The target is the probable nicotinate-nucleotide adenylyltransferase of a Rhodothermaceae bacterium.

Target sequence: MHPMKVGIFGGSFNPPHIAHSIVAETIRSQFNLDVVLWVPTYAPPHKSTIQLTPYKYRLGMVRAAVAEHSFFQVSDIEKTLDSPTYTIRMLGALRKRYPDAEFNLVLGGDSLAYFDTWTQPEEIAKEVKLLVYPRMNYPVTYTALALPDYLSGRVEFADAPVMSLSAEYIRKRIFEEKSVRYLILESVREYINEHRLYKDKTRTENHFRLR

Starting minibinder sequence: MDKYERLLLYVVDADDSEALLDLFEENPEDREFIVELVRKAVSNGSAEPEIYRALRYIEEKLAQ

The predicted pose of the binder on its target:
């Protein structure tokens, strides 16, 4: 009996986009994962003028993004956790839902470079293998040589293309009424239009009015 | 400090690297504290790549 191999792909997904999909599928395929759980971050509403796209919409966009992929699922597990949510706490909650699964955490080379600053990184490394996709300025060879000892044998590098597409770039294009065709899945674009997401000013007037 | 800490947590959660850079540039007297707080904010493991790129940039600017 072989344990279920679960990929854990966390992010804000604000919005989910094609680079997320490419990473998830490349890692699923390369490492023969049985499922990739897309885990949107949870942030409770805040009184400041800072406006993170509400969790319900980010969850809805991820559901739209993964609906047609039989190996992708959405987990709302972070909604059950106190803020700020830590990966180690999220993993503990997921372990209760998947008691016998093999957990594999999906992260970029940039995230790996700061992994020692995460909460309880050694405990995370005991719970999961790290499946690392390349990022600009974080080549596989350099990153592998810089790993701390507690990550020995815990890191695998994905054969994914280096991509510089970001959700921030996509949000700016939507605000400026520019095309995002091929940058996001059509189902996600339709969801964004239906709920009129990303149409408000983001930088000068509405950002961080805590000043 | 509490103001910066909560603000930077929301900036990281909102995946708004431009706002992060603006806070760093507009507050030259607090740059060391801002970098420290961004490092703390990414410790939850959920930060997006653009946030890490911005963090690397402000770390390099602080070191100059």
């Amino acid at each position: 009996m072989h344990p279920m191999k679960v990929g854990i792909f966390g992010g804000s997904f604000n919005p989910p986009h094609i680079a997320h999909s490419i990473v998830a599928e490349t890692i699923r395929s390369q490492f023969n994962l049985d499922v990739v759980l897309w885990v949107p971050t949870y942030a409770p509403p805040h009184k400041s003028t800072i406006q993170l796209t509400p969790y319900k919409y980010r969850l809805g966009m991820v559901r739209a993004a993964v609906a047609e992929h039989s190996f992708f699922q959405v987990s709302d597990i972070e909604k059950t956790l106190d803020s700020p949510t830590y990966t180690i706490r999220m993993l503990g909650a997921l372990r209760k839902r998947y008691p016998d699964a093999e957990f594999n955490l999906v992260l970029g080379g940039d995230s790996l470079a700061y992994f020692d600053t995460w909460t309880q990184p050694e405990e995370i490394a005991k719970e999961v293998k790290l499946l690392v996709y390349p990022r600009m300025n974080y080549p596989v060879t350099y990153t592998a040589l810089a790993l701390p000892d507690y990550l020995s044998g815990r890191v695998e590098f994905a054969d994914a293309p280096v991509m510089s597409l970001s959700a921030e770039y996509i949000r700016k294009r939507i605000f400026e009424e520019k095309s995002v065709r091929y940058l996001i899945l059509e189902s996600v674009r339709e969801y964004i239009n239906e709920h009129r997401l990303y149409k408000d000013k983001t930088r000068t007037e509405n950002h961080f009015r805590l000043r | 400090m509490d103001k910066y800490e909560r603000l930077l947590l929301y900036v990281v959660d909102a995946d708004d690297s431009e706002a992060l850079l603006d806070l760093f540039e507009e507050n030259p007297e607090d740059r060391e504290f801002i970098v420290e707080l961004v490092r703390k904010a990414v410790s939850n493991g959920s930060a997006e790549p653009e946030i890490y790129r911005a963090l690397r940039y402000i770390e390099e600017k602080l070191a100059q």

Every structure and binding outcome described here is computed rather than measured.

## Position 50

Up, down or flat: how does the E50D variant affect predicted binding?

Flat. In helix 4, the binder's Glu50 rests against the target's Ser166. The shorter aspartate hydrogen-bonds to that serine but lies near the like-charged target Glu168, so gain and cost may cancel. The starting design remains the template, the best design so far, from which each variant is made.

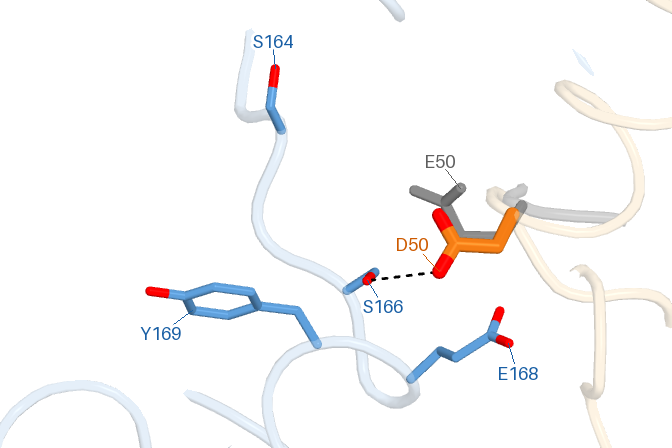
E50D, with the old side chain in gray, the new one in orange and target Ser164, Ser166, Glu168 and Tyr169 in blue. These views use one predicted model apiece and draw its polar contacts as dashes; the discussion ignores those that don't recur across predictions.

## Position 43

How would binding shift if the binder took on S43A?

It is predicted to hold steady, so the template stays. Alanine in helix 3 keeps serine's contact with target Trp118 but loses the backbone hydrogen bond to target Thr119. Binder Asn44 also loses contacts, perhaps offset by a new hydrogen bond from binder Glu48 to target His20.

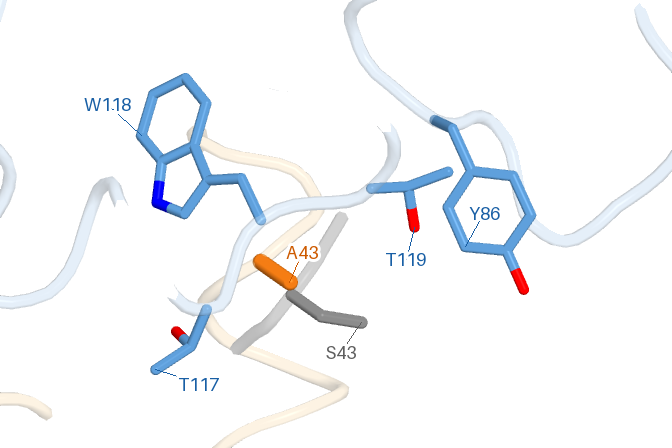
S43A beside target Tyr86, Trp118 and Thr119.

## Position 52

Could you assess whether Y52R makes this a better or a worse binder?

A far worse one, by prediction, so Tyr52 stays. Its ring in helix 4 lies against the target's Asp110, Ser111 and Tyr114. With arginine, the binder cannot be placed reliably, suggesting that this patch needs aromatic packing more than a charge partner for Asp110.

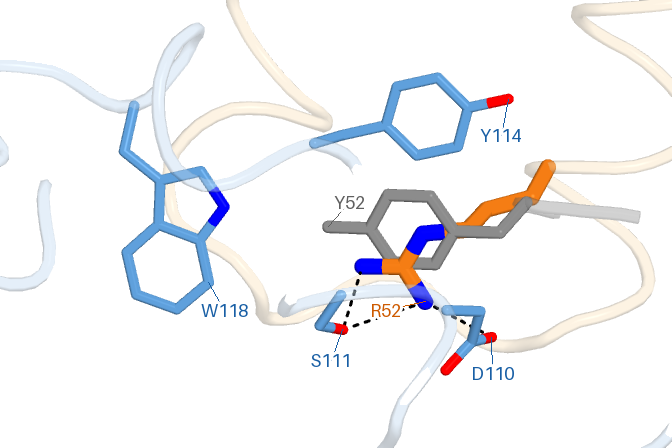
Y52R with target Asp110, Ser111 and Tyr114.

## Position 18

Does E18W improve binding to the target?

No, it makes predicted binding worse and is dropped. Binder Glu18, in helix 2, makes a backbone hydrogen bond to target Glu168 despite their like charges. Tryptophan removes the repulsion, yet no dependable binding arrangement emerges, possibly because its ring is too bulky here.

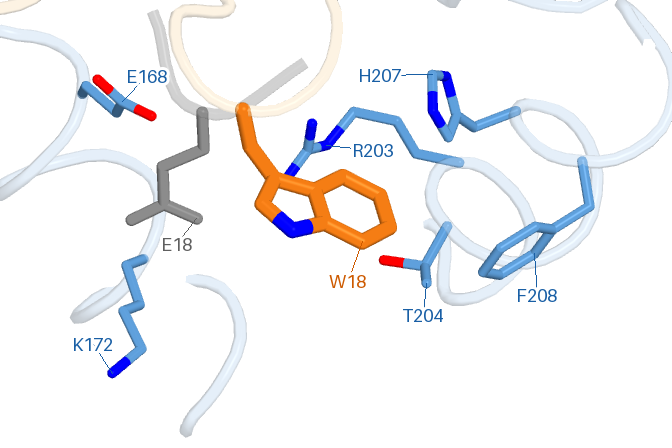
E18W near target Glu168, Lys172 and Arg203.

## Position 10

Does Y10D favor binding or disfavor it?

The prediction favors it, and this variant becomes the template. Tyr10 in the binder's helix 1 only grazes target His46, whereas aspartate sits against it and hydrogen-bonds to both His46 and Ser48. A small acceptor seems to suit this polar loop. Binder Tyr4 and Val11 also gain contacts with target Leu210 and Ile50, respectively.

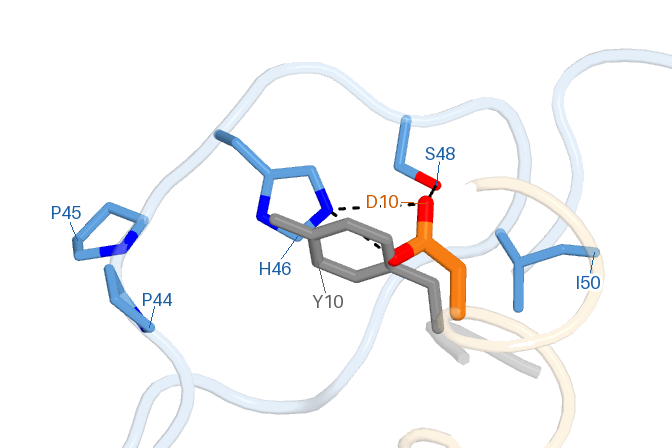
Y10D beside target His46, Ser48 and Ile50.

## Position 15

Does D15Y improve binding, or is it a liability?

It is a severe predicted liability, so Asp15 stays. This binder loop residue holds target Arg171 through a salt bridge and a backbone hydrogen bond. Tyrosine leaves the binder's placement uncertain, plausibly because it removes the charge and adds bulk.

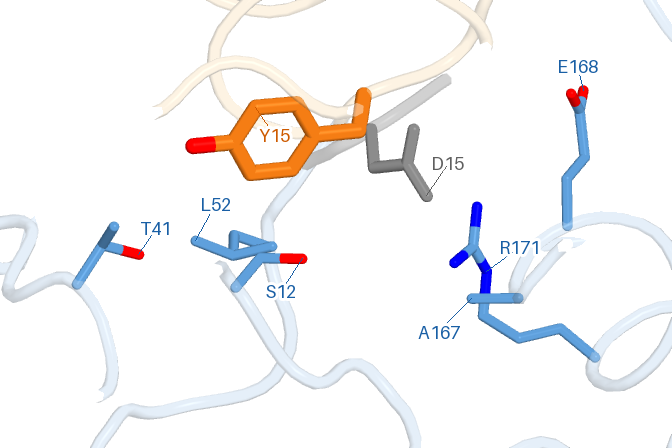
D15Y with target Leu52, Glu168 and Arg171.

## Position 26

Up, down or flat: what does E26Q do to predicted binding?

Flat, and the template is unchanged. Binder Glu26, in helix 2, hydrogen-bonds to the target's His207 and Phe208 backbone, while glutamine only brushes target Phe208 and Arg209. Those bonds apparently add little.

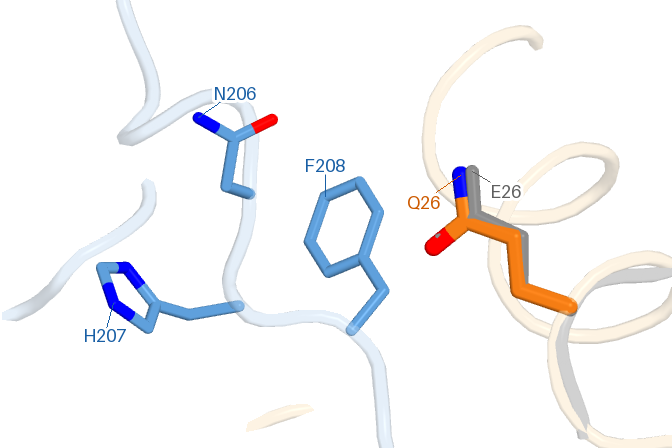
E26Q near target Asn206, His207 and Phe208.

## Position 18 again

How would binding shift with E18K?

It would probably not shift, the prediction suggests, so Glu18 stays. Lysine keeps the backbone bond to target Glu168 and ends the repulsion, while elsewhere one salt bridge is traded for another. Taken with E18W, this suggests that shape matters more here than charge.

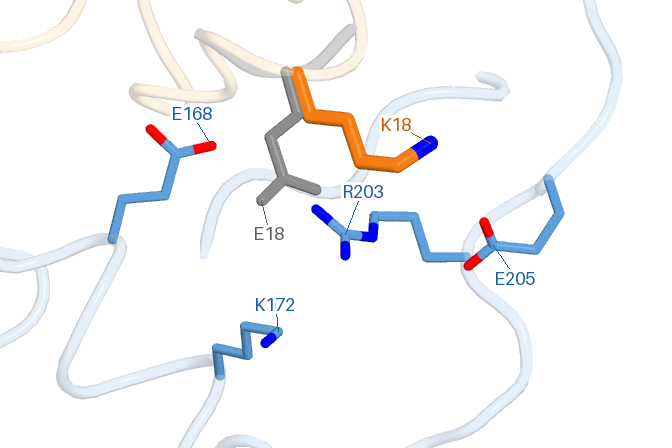
E18K beside target Glu168, Lys172 and Arg203.

## Position 6

Would you judge the R6Y variant a better or a worse binder?

A worse binder, as modelled, and it is set aside. Arg6 in the binder's helix 1 hardly reaches target His46, while tyrosine settles against target Lys47. However, binder Glu26 and Asn27 lose hydrogen bonds to the target's Phe208 backbone, which may outweigh the local gain.

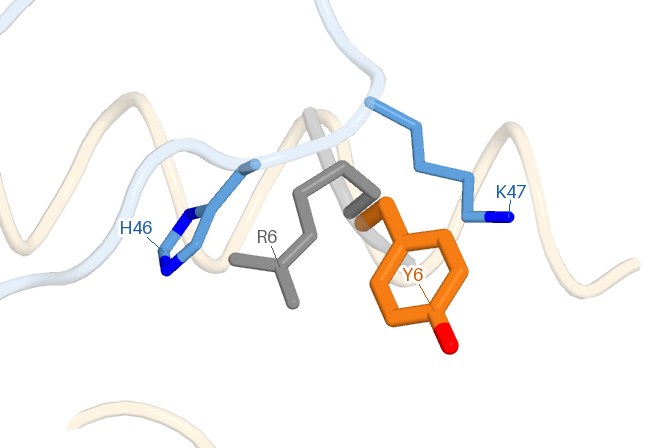
R6Y with target His46 and Lys47.

## Position 48

Does E48V improve binding to the target?

No, predicted binding is much worse, so Glu48 stays. From a binder loop, it nestles against target Ser12 and hydrogen-bonds to its backbone and side chain. Valine's short, nonpolar side chain cannot make those bonds, which may explain why no convincing complex forms.

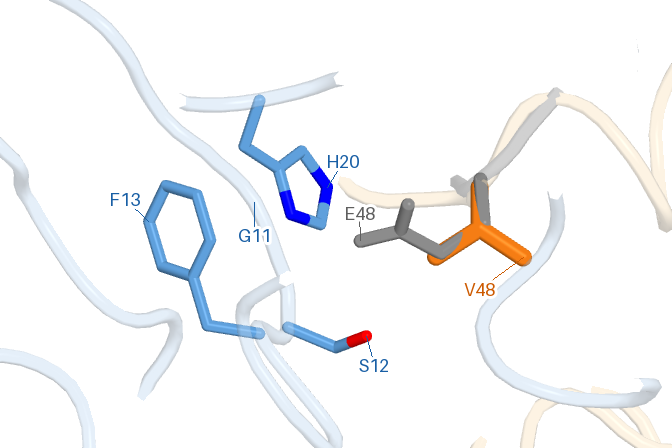
E48V near target Ser12, Phe13 and His20.

## Position 11

Does V11A favor binding or disfavor it?

It disfavors predicted binding and is not kept. Val11 in the binder's helix 1 meets target Ile50, but alanine makes no lasting contact and is probably too short for this hydrophobic pairing. Binder Tyr4 and Leu7 also lose hold of target Leu210 and Phe208.

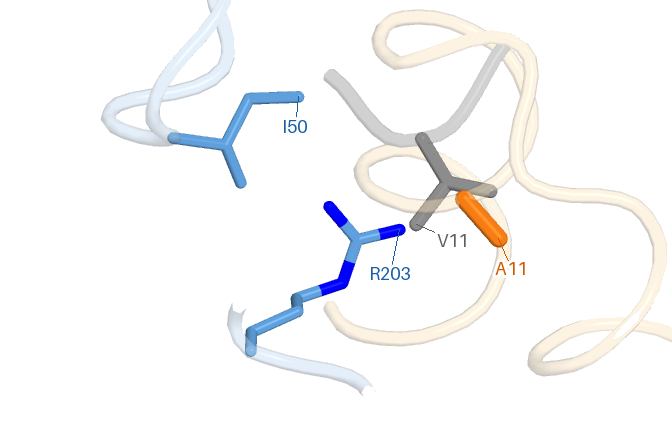
V11A with target Ile50 and Arg203.

## Position 43 again

Does S43G improve binding, or is it a liability?

It improves predicted binding and joins the template. Serine's backbone bond to target Thr119 gives way to glancing contact with target Thr117, Trp118 and Thr119, so local contacts do not explain the gain. Elsewhere, binder Ala19, Glu29 and Arg39 newly engage target Arg203, Arg209 and Tyr114, respectively. Glycine may let the end of helix 3 adjust in a way serine and alanine cannot.

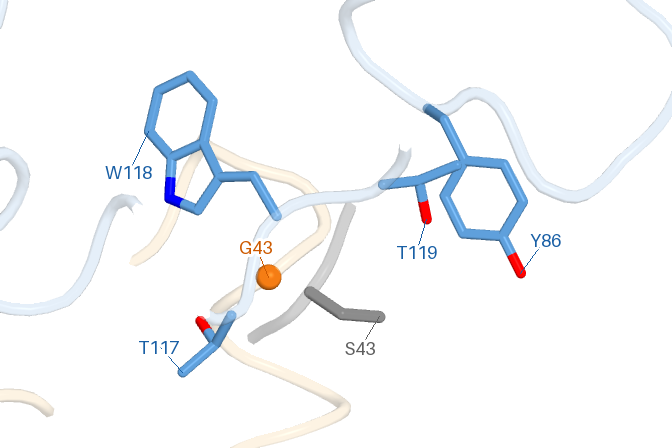
S43G beside target Thr117, Trp118 and Thr119.

## Position 30

Up, down or flat: where does D30P take predicted binding?

Sharply down, so Asp30 stays. This binder loop residue forms a salt bridge with target Arg211, whereas proline finds no stable partner. Binder Tyr4 and Ala14 lose contacts too, so proline may distort the loop as well as remove its charge.

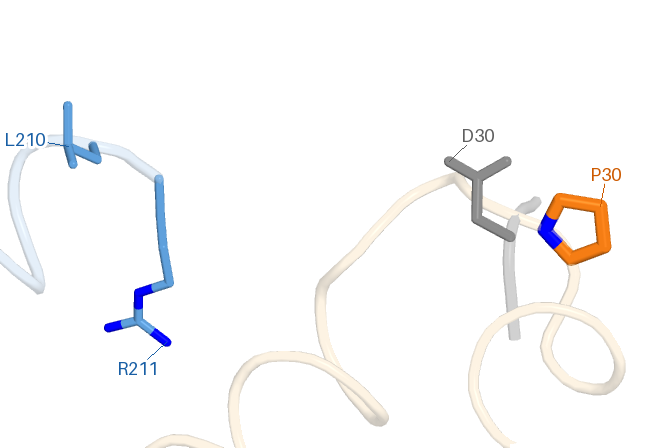
D30P near target Leu210 and Arg211.

## Position 44

How would binding shift if the binder took on N44T?

It is expected to strengthen, and the substitution enters the template. Like asparagine, threonine at the end of helix 3 lies against target Tyr86 and bonds to target Thr87. It also restores a backbone-to-backbone bond with Thr87 that was lost with S43G. Binder Met1 and Leu9 now reach target Pro84, suggesting a closer fit along this stretch.

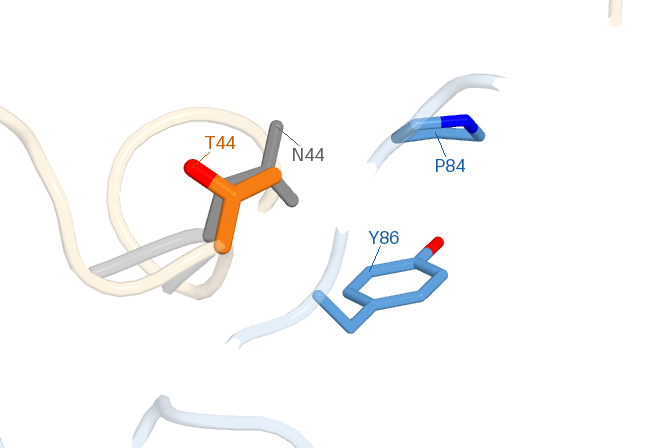
N44T with target Pro84 and Tyr86.

## Position 23

Could you say whether L23W gives a better or a worse binder?

A much worse one in the prediction, so Leu23 stays. From helix 2, it fits against the target's hydrophobic Phe208 and Leu210. Tryptophan holds no steady contact with the target and is probably too large for the space.

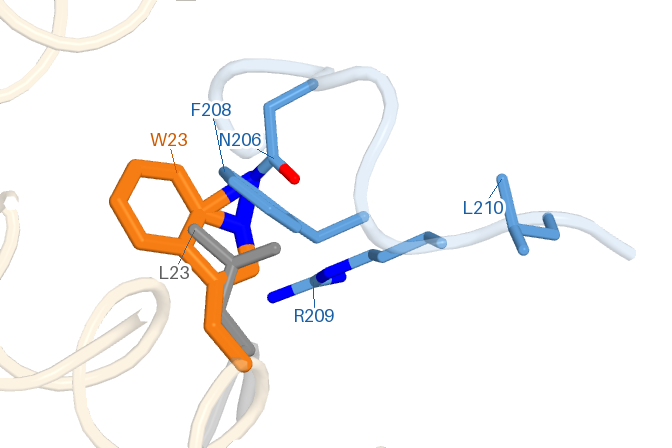
L23W beside target Phe208, Arg209 and Leu210.

## Position 33

Does F33E improve binding to the target?

No, it is predicted to be roughly neutral, and the template keeps Phe33. In helix 3, this ring leans on target Leu210 and Arg211. Glutamate exchanges that packing for a salt bridge with Arg211, apparently an even trade.

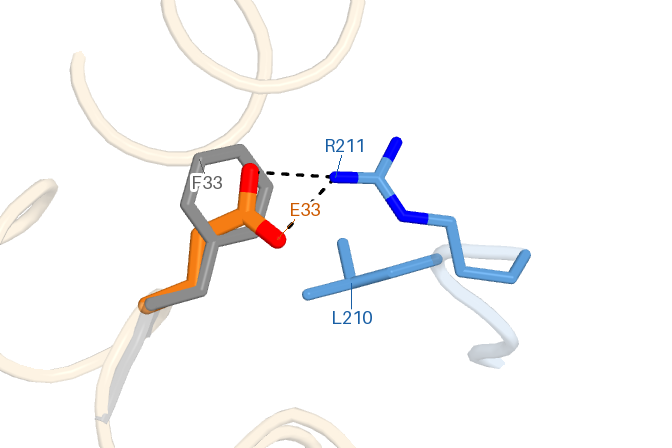
F33E with target Leu210 and Arg211.

## Position 15 again

Does D15E favor binding or disfavor it?

It strongly disfavors modelled binding and is dropped. Glutamate keeps both links to target Arg171 and adds hydrogen bonds to target Ser12 and Asn14, so local contacts do not account for the result. Binder Met1, Tyr4 and Arg6 lose contacts, hinting that the longer side chain shifts helix 1.

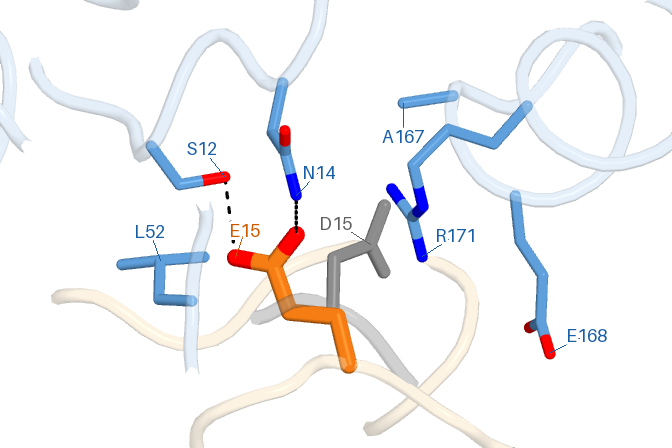
D15E near target Ser12, Asn14 and Arg171.

## What the target wants

Which design comes out best?

The template carrying Y10D, S43G and N44T, which is predicted to bind far better than the start, with a confidently modelled interface.

Final sequence: MDKYERLLLDVVDADDSEALLDLFEENPEDREFIVELVRKAVGTGSAEPEIYRALRYIEEKLAQ

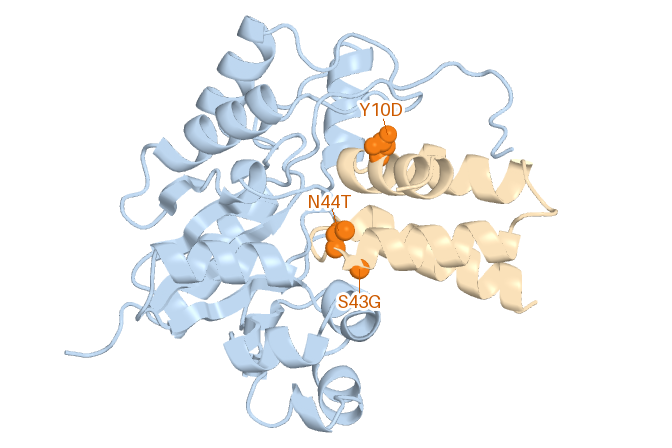
The final complex, with the target in pale blue, the binder in pale orange and the side chains that differ from the start as orange spheres.

What do the predictions favor in a binder?

They favor acidic binder residues that fit their target partners closely: Asp10 at His46 and Ser48, Asp15 at Arg171, Asp30 at Arg211 and Glu48 at Ser12. For packing, they favor aromatic Tyr52 against target Tyr114, and medium-sized hydrophobic Val11 and Leu23 against target Ile50 and the Phe208 and Leu210 pair. Helix 3 does best ending in Gly43 and Thr44.

Binder positions 26, 33 and 50 tolerate the substitutions tried, and 18 accepts lysine. The predictions argue against large aromatics at 6, 15, 18 and 23, alanine at 11, proline at 30, valine at 48 and arginine at 52. At position 15, even an extra methylene with the same charge is best avoided.